Mutating a minibinder against GUCD1 from Planococcus citri

A cysteine in a β-strand marks the middle of the site on the target, GUCD1 isoform X1 from Planococcus citri, where a 76-residue minibinder is modelled to bind. All structures and binding changes described here are computed predictions, with none measured in the laboratory.

Target sequence: MQQVLAEENEEDSDYSTVPIVCITIPLRLTIQQNNWDCGISCIAMVLSDDKLAYFNKHKEDIITEEGIEFNTWTIDLAYLLKKFDLKFKYYTSTIGICPIYYQHRYYNSLLPNDETRVNKKFENAKRNGISIVVKILHISKLIHHLSDCGPIIVLTNANLLTCDVCNKKGDSVSSVTLPYQGHYVVIVGYSFLTNDILYKNPSGNHDVCRMSFTQFDSARHSFGTDDDVILIF

Starting binder sequence: MRLFREGERGFHVQIDADYENRRYPRVADVVVLAPDDSDEARERAKRVALEFARRINPGFRPEDVRRIEARAVRRR

Predicted starting complex, target first:
């Protein structure tokens, strides 16, 4: 965080030294149509108006071309972003599908339909101009990106997701035994007034949801998320 | 992380712009720290918010601005 506040290449009369302590990146909320397409809604939220209009007009064909039927993986979102020529970086802790997921009840129900598609997309990502970085990003890097570049698509465990605006309470420490439920949201800002992350939730009831920095890290670092983030530039 | 400390002041700056057939005009919604509520501090905060808008919205140019509003705020 200090580099955001201190790192400046000053010219006389430059005003870049004044820190921005609260940010909300203006995005229009898109509510998901089905329980499986929250990631698609996140794509819609980060597209410019012209690209969004094209996406909405051709949505079924685009989704079918990507092989997406009843579940969306982060690599699918990367391919969609590339199709629309957006600048992004995909960070994950795991390339491909971790074998231990075959034994988890959430993934066991998904993998028979998705495994071939997901593995092939990872294998072909570089040839398709998709850069995937194996790295777990610290929250300070996410905050820096929000202040300098743009929004972030983040995979979370929905069971750990909270919202002070919606009065949604996440599960407690005992929730470490609860099932994983993958859910994508778009991070649109932060506030150092309240130590909150601001996000757009495709399944939410409010335009902007808020959760503490601690709850955010808990939700995105859950078993099952592979710590997936996509930084949008 | 740097917190917005008790007694510190700032401006909530909102910028609306019209470019590239945008339907959603907001290009910046930020709080910028300021030493006081002077006209000079307000104008400096607007310039900081404008630069943020330019970074976040690659097609945005200063002539696209329709409205800039800065409202004084304090640490709650």
């Amino acid at each position: 965080m200090q580099q955001v506040l201190a790192e400046e290449n000053e010219e006389d009369s430059d005003y870049s030294t004044v820190p921005i302590v609260c940010i909300t990146i203006p995005l229009r909320l898109t509510i998901q149509q089905n329980n499986w397409d929250c990631g698609i809604s996140c794509i819609a939220m980060v597209l410019s108006d012209d690209k969004l209009a094209y996406f909405n007009k051709h949505k079924e064909d685009i989704i079918t071309e990507e092989g997406i039927e009843f579940n969306t993986w982060t690599i699918d979102l990367a391919y969609l972003l590339k199709k629309f020529d957006l600048k992004f970086k995909y960070y994950t802790s795991t390339i491909g599908i971790c074998p231990i997921y075959y034994q988890h009840r959430y993934y066991n129900s998904l993998l028979p339909n998705d495994e071939t598609r997901v593995n092939k997309k990872f294998e072909n990502a570089k040839r398709n101009g998709i850069s995937i970085v194996v790295k777990i990003l610290h929250i300070s890097k996410l905050i820096h990106h929000l202040s300098d570049c743009g929004p972030i698509i983040v995979l979370t465990n929905a069971n750990l997701l909270t919202c002070d605006v919606c009065n949604k309470k996440g599960d407690s420490v005992s929730s470490v035994t609860l099932p994983y439920q993958g859910h994508y949201v778009v991070i649109v800002g932060y506030s150092f007034l309240t130590n909150d992350i601001l996000y757009k939730n495709p399944s939410g009831n409010h335009d902007v949801c808020r959760m503490s920095f601690t709850q955010f890290d808990s939700a995105r670092h859950s078993f099952g998320t592979d710590d997936d983030v996509i930084l949008i530039f | 992380m740097r917190l917005f400390r008790e007694g510190e002041r700032g401006f909530h700056v909102q910028i609306d712009a019209d470019y590239e057939n945008r339907r959603y005009p907001r290009v910046a919604d930020v709080v910028v720290l300021a030493p006081d509520d002077s006209d000079e501090a307000r104008e400096r905060a607007k310039r900081v918010a404008l630069e943020f808008a330019r970074r976040i919205n690659p097609g945005f140019r200063p002539e696209d601005v329709r409205r800039i509003e800065a409202r004084a705020v304090r640490r709650r």

At the start, the binder's second strand runs along the target's: D29, V31 and L33 form backbone hydrogen bonds with target P19, V21, C22 and T24. From the binder's helix, V48, F52 and I56 cover target I20, I23 and C149, while R55 pairs with target D148. A binder loop carrying R23 and Y24 lies against target P26, L27 and D49. Each round mutates the binder and is compared with the baseline, the best design up to that point.

Round 1. E6→R reverses the charge of a loop residue that has no stable contact with the target. By the model's reckoning, the variant is a much stronger binder than the starting design, and it becomes the baseline. R6 makes no stable contact either, but binder M1, R2 and N21 gain contacts with target H144, P19 and D50, respectively. The effect appears indirect, perhaps through overall charge or loop conformation.

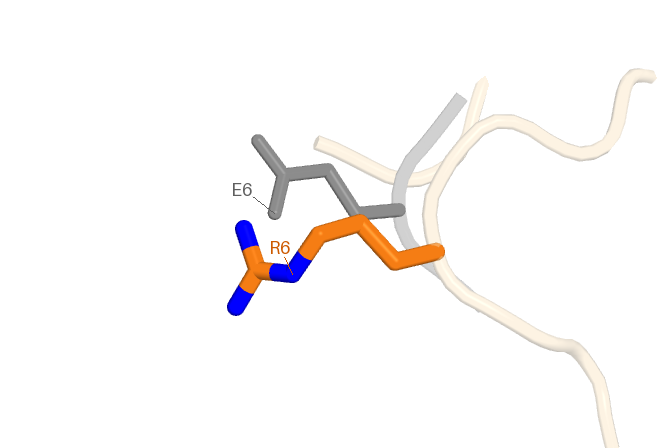
E6→R, with no target residue near enough to draw; close-ups show old side chains in gray, new ones in orange and target residues in blue. These views use one predicted model apiece and draw its polar contacts as dashes; the discussion ignores those that don't recur across predictions.

Round 2. Y24→D/E51→R/R71→V replaces a loop tyrosine resting on target I25, L27 and P151, along with helix and strand residues that lack steady contacts. The combination is predicted to favor binding strongly and is carried forward as the baseline. The pose shifts: D24 lies against target P26, R51 reaches target Y15, and V71 stays out of the interface. Binder R23 now packs against target L27, while binder M1 leaves target I143, H144 and F192. The smaller residue at 24 may let the loop settle differently, but no single mutation can be credited.

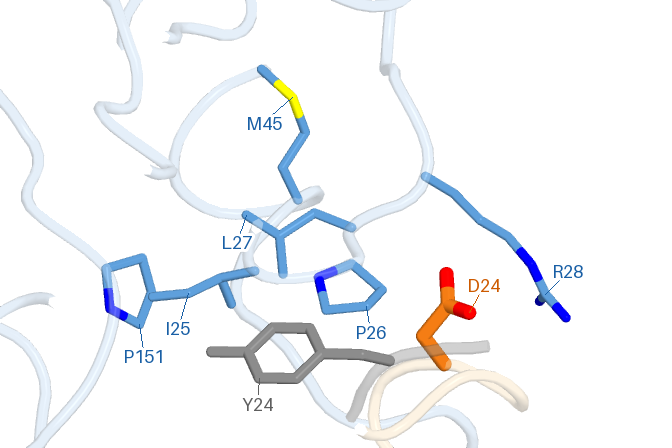
Y24→D, with target I25, P26, L27, R28 and P151.

Round 3. D24→E, which lengthens the acidic side chain resting on target P26, is examined next. Predicted binding is greatly diminished, and the baseline stands. E24 touches target P26, L27 and R28, forming a salt bridge with R28 and a hydrogen bond to its backbone. However, binder R22 loses its salt bridge with target D49. The longer reach may pull the loop from a better arrangement, so that the added contacts bring no net benefit.

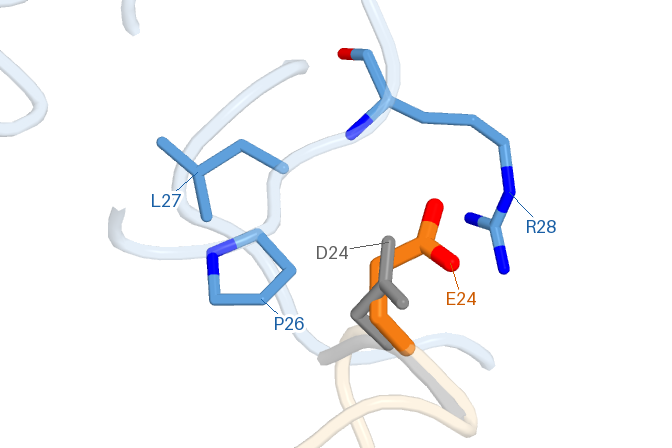
D24→E, with target P26, L27 and R28.

Round 4. D24→I/A28→W/V31→L alters the residue on target P26, an alanine that grazes the same proline, and the valine paired with target V21 and C22. The short version: likely much worse binding, so the variant is dropped. The model cannot place it with confidence, leaving no new contacts to interpret. Extra bulk in and beside the pairing strand is a plausible cause, though the mutations cannot be separated.

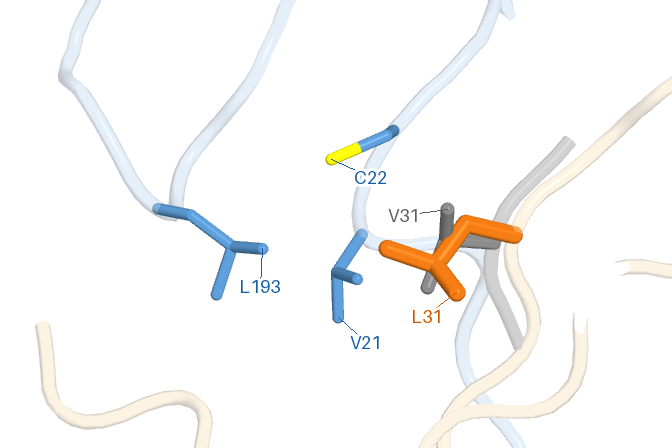
V31→L, with target V21, C22 and L193.

Round 5. R22→W/A28→V/P58→E removes an arginine held to target D49 by a backbone hydrogen bond and a salt bridge. A28 and P58 only brush target P26 and F233, respectively. The model rates this variant a far weaker binder than the baseline, which is kept. No reliable pose emerges. Tryptophan cannot supply the charge pairing with D49, but either accompanying mutation could also be responsible.

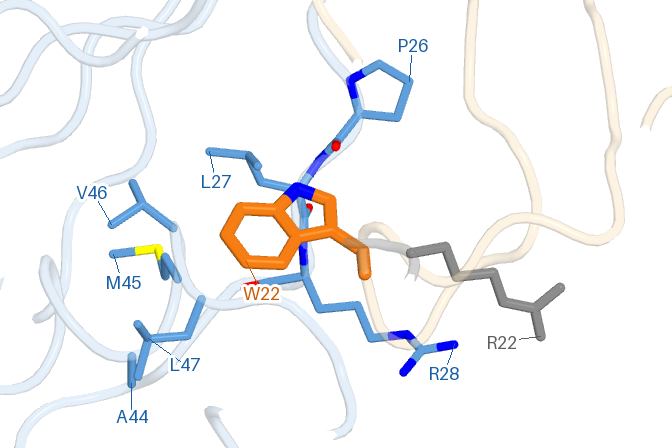
R22→W, with the variant laid onto the earlier design's pose, near target P26, L27, R28, M45 and V46.

Round 6. E40→S changes a helix residue with no lasting contact with the target. It has an essentially neutral influence on predicted binding and is not carried forward. S40 likewise stays clear of the target, which probably explains why size and charge matter little in this exchange.

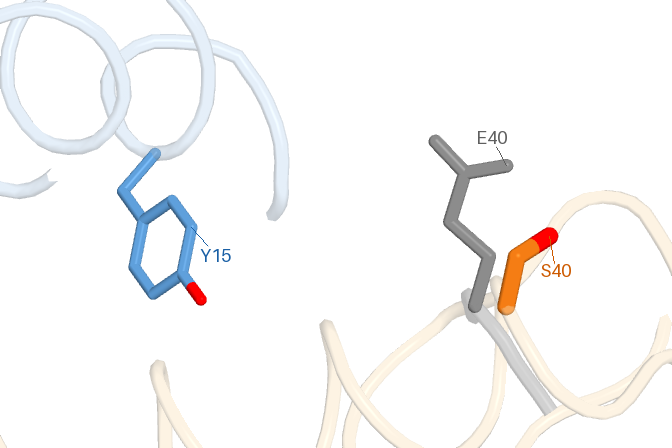
E40→S, with target Y15.

Round 7. F4→M/F52→Y/I56→F is examined at largely hydrophobic contacts: F4 lies on target L193, F52 on target I20, I23 and S147, and I56 on target I25, C149 and G150. Predicted binding is sharply diminished, and the baseline is unchanged. The complex has no dependable modelled arrangement. An added hydroxyl at 52 and a ring at 56 may crowd the helix off its patch, although a contribution from M4 cannot be excluded.

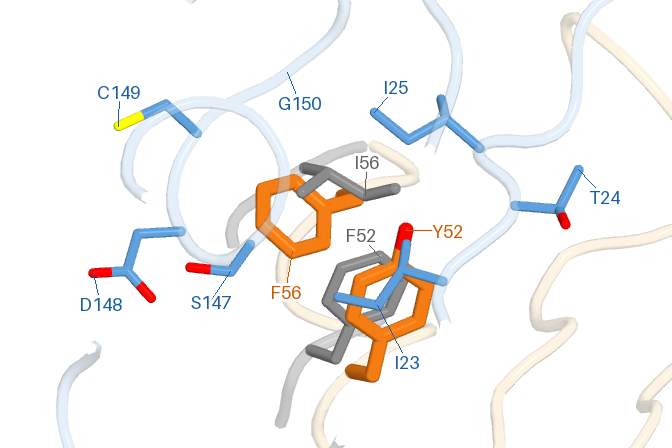
I56→F and F52→Y, with target I23, I25, S147, C149 and G150.

Round 8. R23→E/D29→N/V30→I changes a loop arginine lying on target L27 and V46, an aspartate paired with target T24, and a valine on target I20 and I23. In brief, binding is likely worse, and the mutations are not kept. N29 and I30 preserve their predecessors' contacts, while E23 forms a salt bridge with target R28. The pose shifts, binder R22 loses both its backbone bond and its salt bridge to target D49, and binder D24 leaves target P26. This points to the loop as the cause without isolating it.

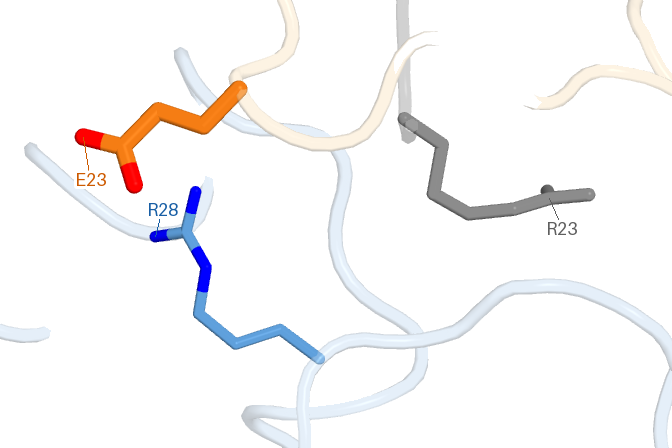
R23→E and target R28, with the old binder laid onto the new pose.

Round 9. N21→H/R23→L/L33→M replaces N21, which touches target D50, R23, which covers target L27 and V46, and L33, which bonds to the backbone of target P19 and packs against target V21. The variant is computed to be a much weaker binder than the baseline and is set aside. In a shifted pose, H21 only skims target D49, and L23 contacts target R28 and D49, bonding to the latter through the backbone. M33 keeps the strand pairing, and binder R51 gains a salt bridge with target D12. As in round 8, the R22–D49 and D24–P26 contacts between binder and target disappear, suggesting that R23 helps position its neighbors.

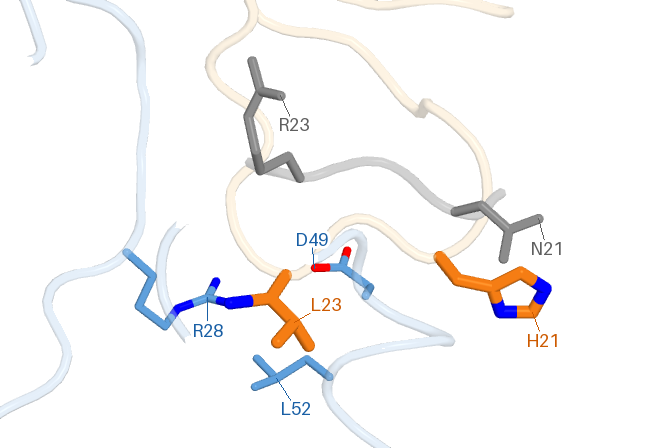
R23→L and N21→H, with target R28, D49 and L52 and the old binder laid onto the new pose.

Round 10. R55→I replaces a helix arginine that hydrogen-bonds to the backbone of target S147 and both packs and forms a salt bridge with target D148. The mutation disfavors binding in the model, and the baseline stays. I55 still touches D148 but can make neither polar interaction, and binder I56 loses contact with target G150. Packing alone appears insufficient beside this acidic residue.

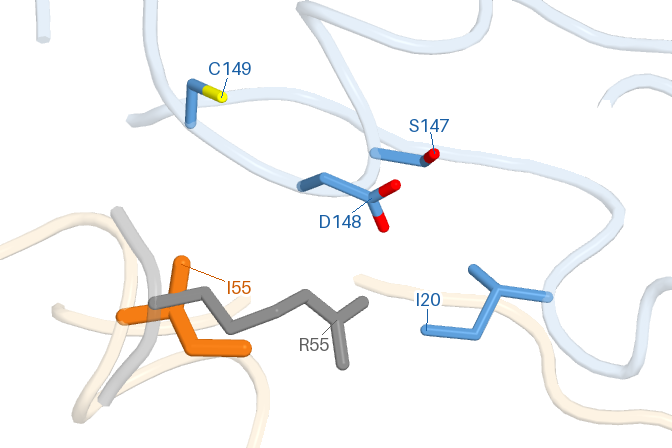
R55→I, with target I20, S147, D148 and C149.

Round 11. V32→F is examined at a strand position only lightly in contact with target P19 and I20. Modelled binding is greatly reduced, so the valine is retained. F32 packs against target V18 and I20, but binder V48 and F52 both lose I20, with V48 now touching V18. The ring seems to displace the helix's existing packing rather than fill an empty space.

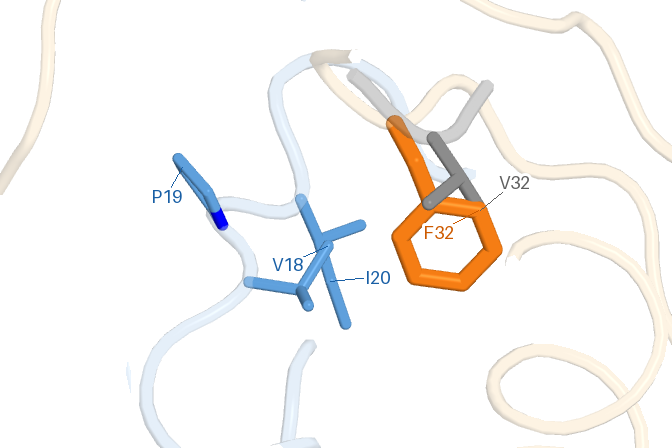
V32→F, with target V18, P19 and I20.

Round 12. A28→S adds a hydroxyl to the strand residue that grazes target P26. The short version: likely worse binding, and the baseline remains. S28 makes the same marginal contact, so the interface offers no explanation. Since the tryptophan and valine variants also fared poorly, albeit with other mutations, alanine may simply suit the binder's local structure.

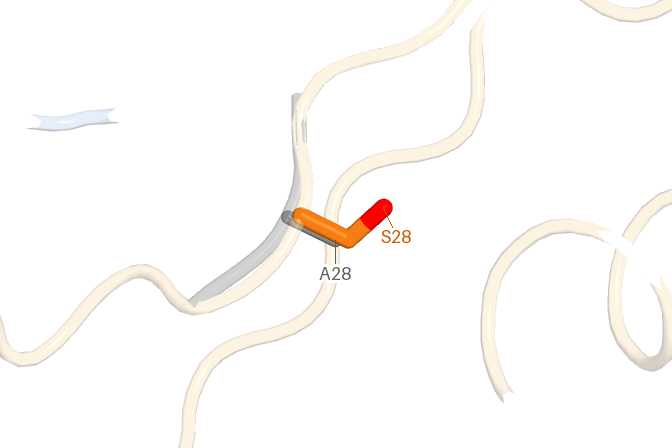
A28→S, with no target residue close enough to be drawn.

Round 13. D24→Q puts a longer, neutral side chain in place of the aspartate on target P26. By the model's estimate, the variant is a weaker binder than the baseline, and it is not adopted. Q24 touches target P26 and L27, while binder R23 loses target L27 and V46. As with glutamate, the added length appears to disturb a neighboring arginine.

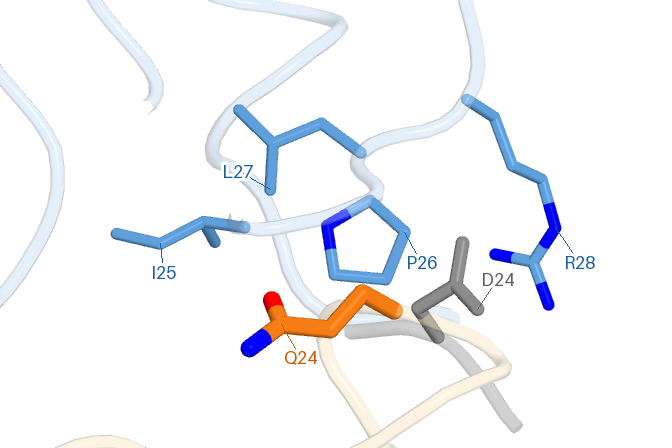
D24→Q, with target I25, P26, L27 and R28.

Round 14. R23→S/D24→N/I56→L changes the loop residues on target L27, V46 and P26, and the helix residue on target I25, C149 and G150. Together they strongly disfavor predicted binding, leaving the baseline in place. S23 hydrogen-bonds to target R28 and D49, N24 retains only slight contact with target P26 and L27, and L56 loses target G150. Binder R22 again loses both links to target D49. The new hydrogen bonds apparently do not compensate, though the cost cannot be assigned to one mutation.

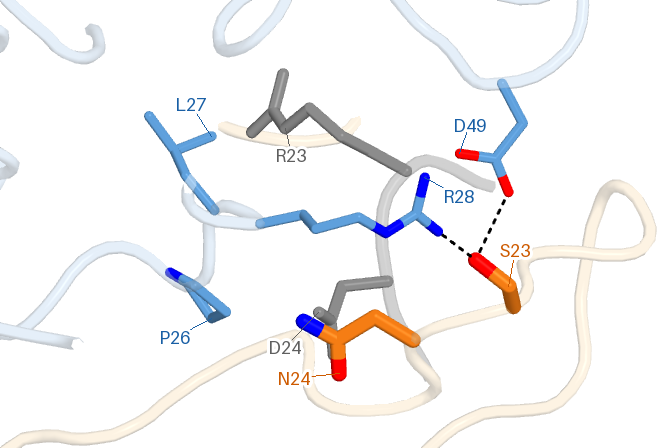
R23→S and D24→N, with target P26, L27, R28 and D49 and the old binder laid onto the new pose.

Round 15. M1→L/N21→T/R44→Q is examined at positions where only N21, on target D50, has a steady contact. Predicted binding is severely diminished, and the baseline holds. The model finds no convincing placement for this variant. Changing N21 might unsettle the loop, but the baseline's contacts do little to explain so large a loss.

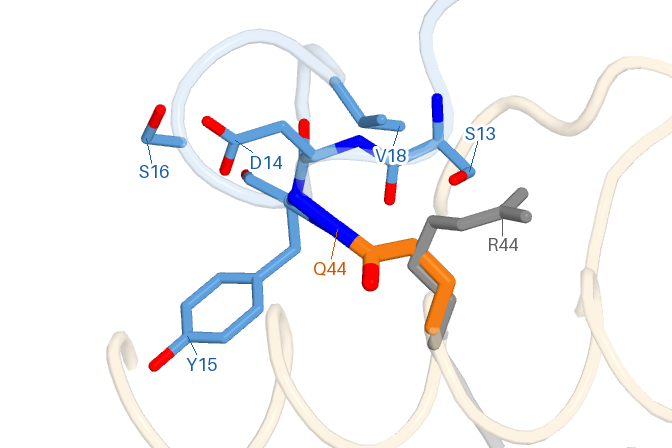
R44→Q, with target S13, D14, Y15, S16 and V18.

The best design overall is that of round 2, carrying E6→R/Y24→D/E51→R/R71→V. It has a confidently modelled interface and is predicted to bind far better than the start.

Final binder sequence: MRLFRRGERGFHVQIDADYENRRDPRVADVVVLAPDDSDEARERAKRVALRFARRINPGFRPEDVRRIEAVAVRRR

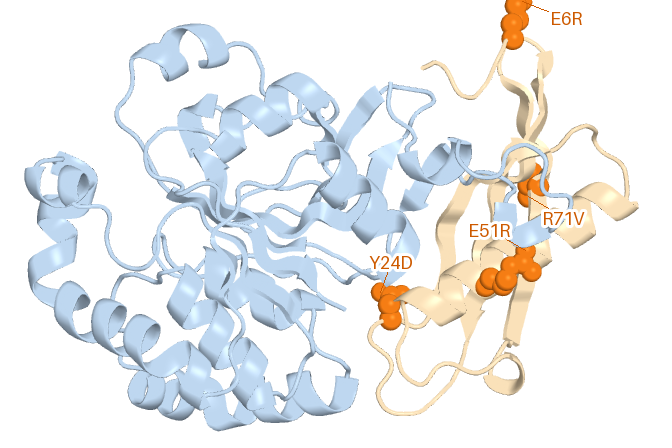
The final complex, with the target in pale blue, the binder in pale orange and side chains that differ from the start as orange spheres.

The predictions favor a binder that pairs its backbone with target P19 to T24, through positions 29, 31 and 33, and covers the neighboring hydrophobic surface. Binder V30, V48, F52 and I56 pack over target I20, I23, I25 and C149, while binder L3 and F4 reach target V21, F192 and L193. These roles rest mainly on modelled contacts, as none of these residues was mutated alone. Single mutations do support keeping the compact A28 and V32, avoiding serine at 28 and an aromatic ring at 32.

Beside that surface, the predictions favor arginines facing the target's aspartates: binder R55 at D148 and binder R22 at D49. In the loop, they favor R23 lying across target L27 and V46, and a short aspartate at 24, rather than glutamate or glutamine, against target P26. Reaching for target R28 is best avoided, since every variant that does so loses the salt bridge from binder R22 to D49 and is predicted to bind less well. Away from the interface, arginine is favored over glutamate at binder position 6, while position 40 accepts either glutamate or serine.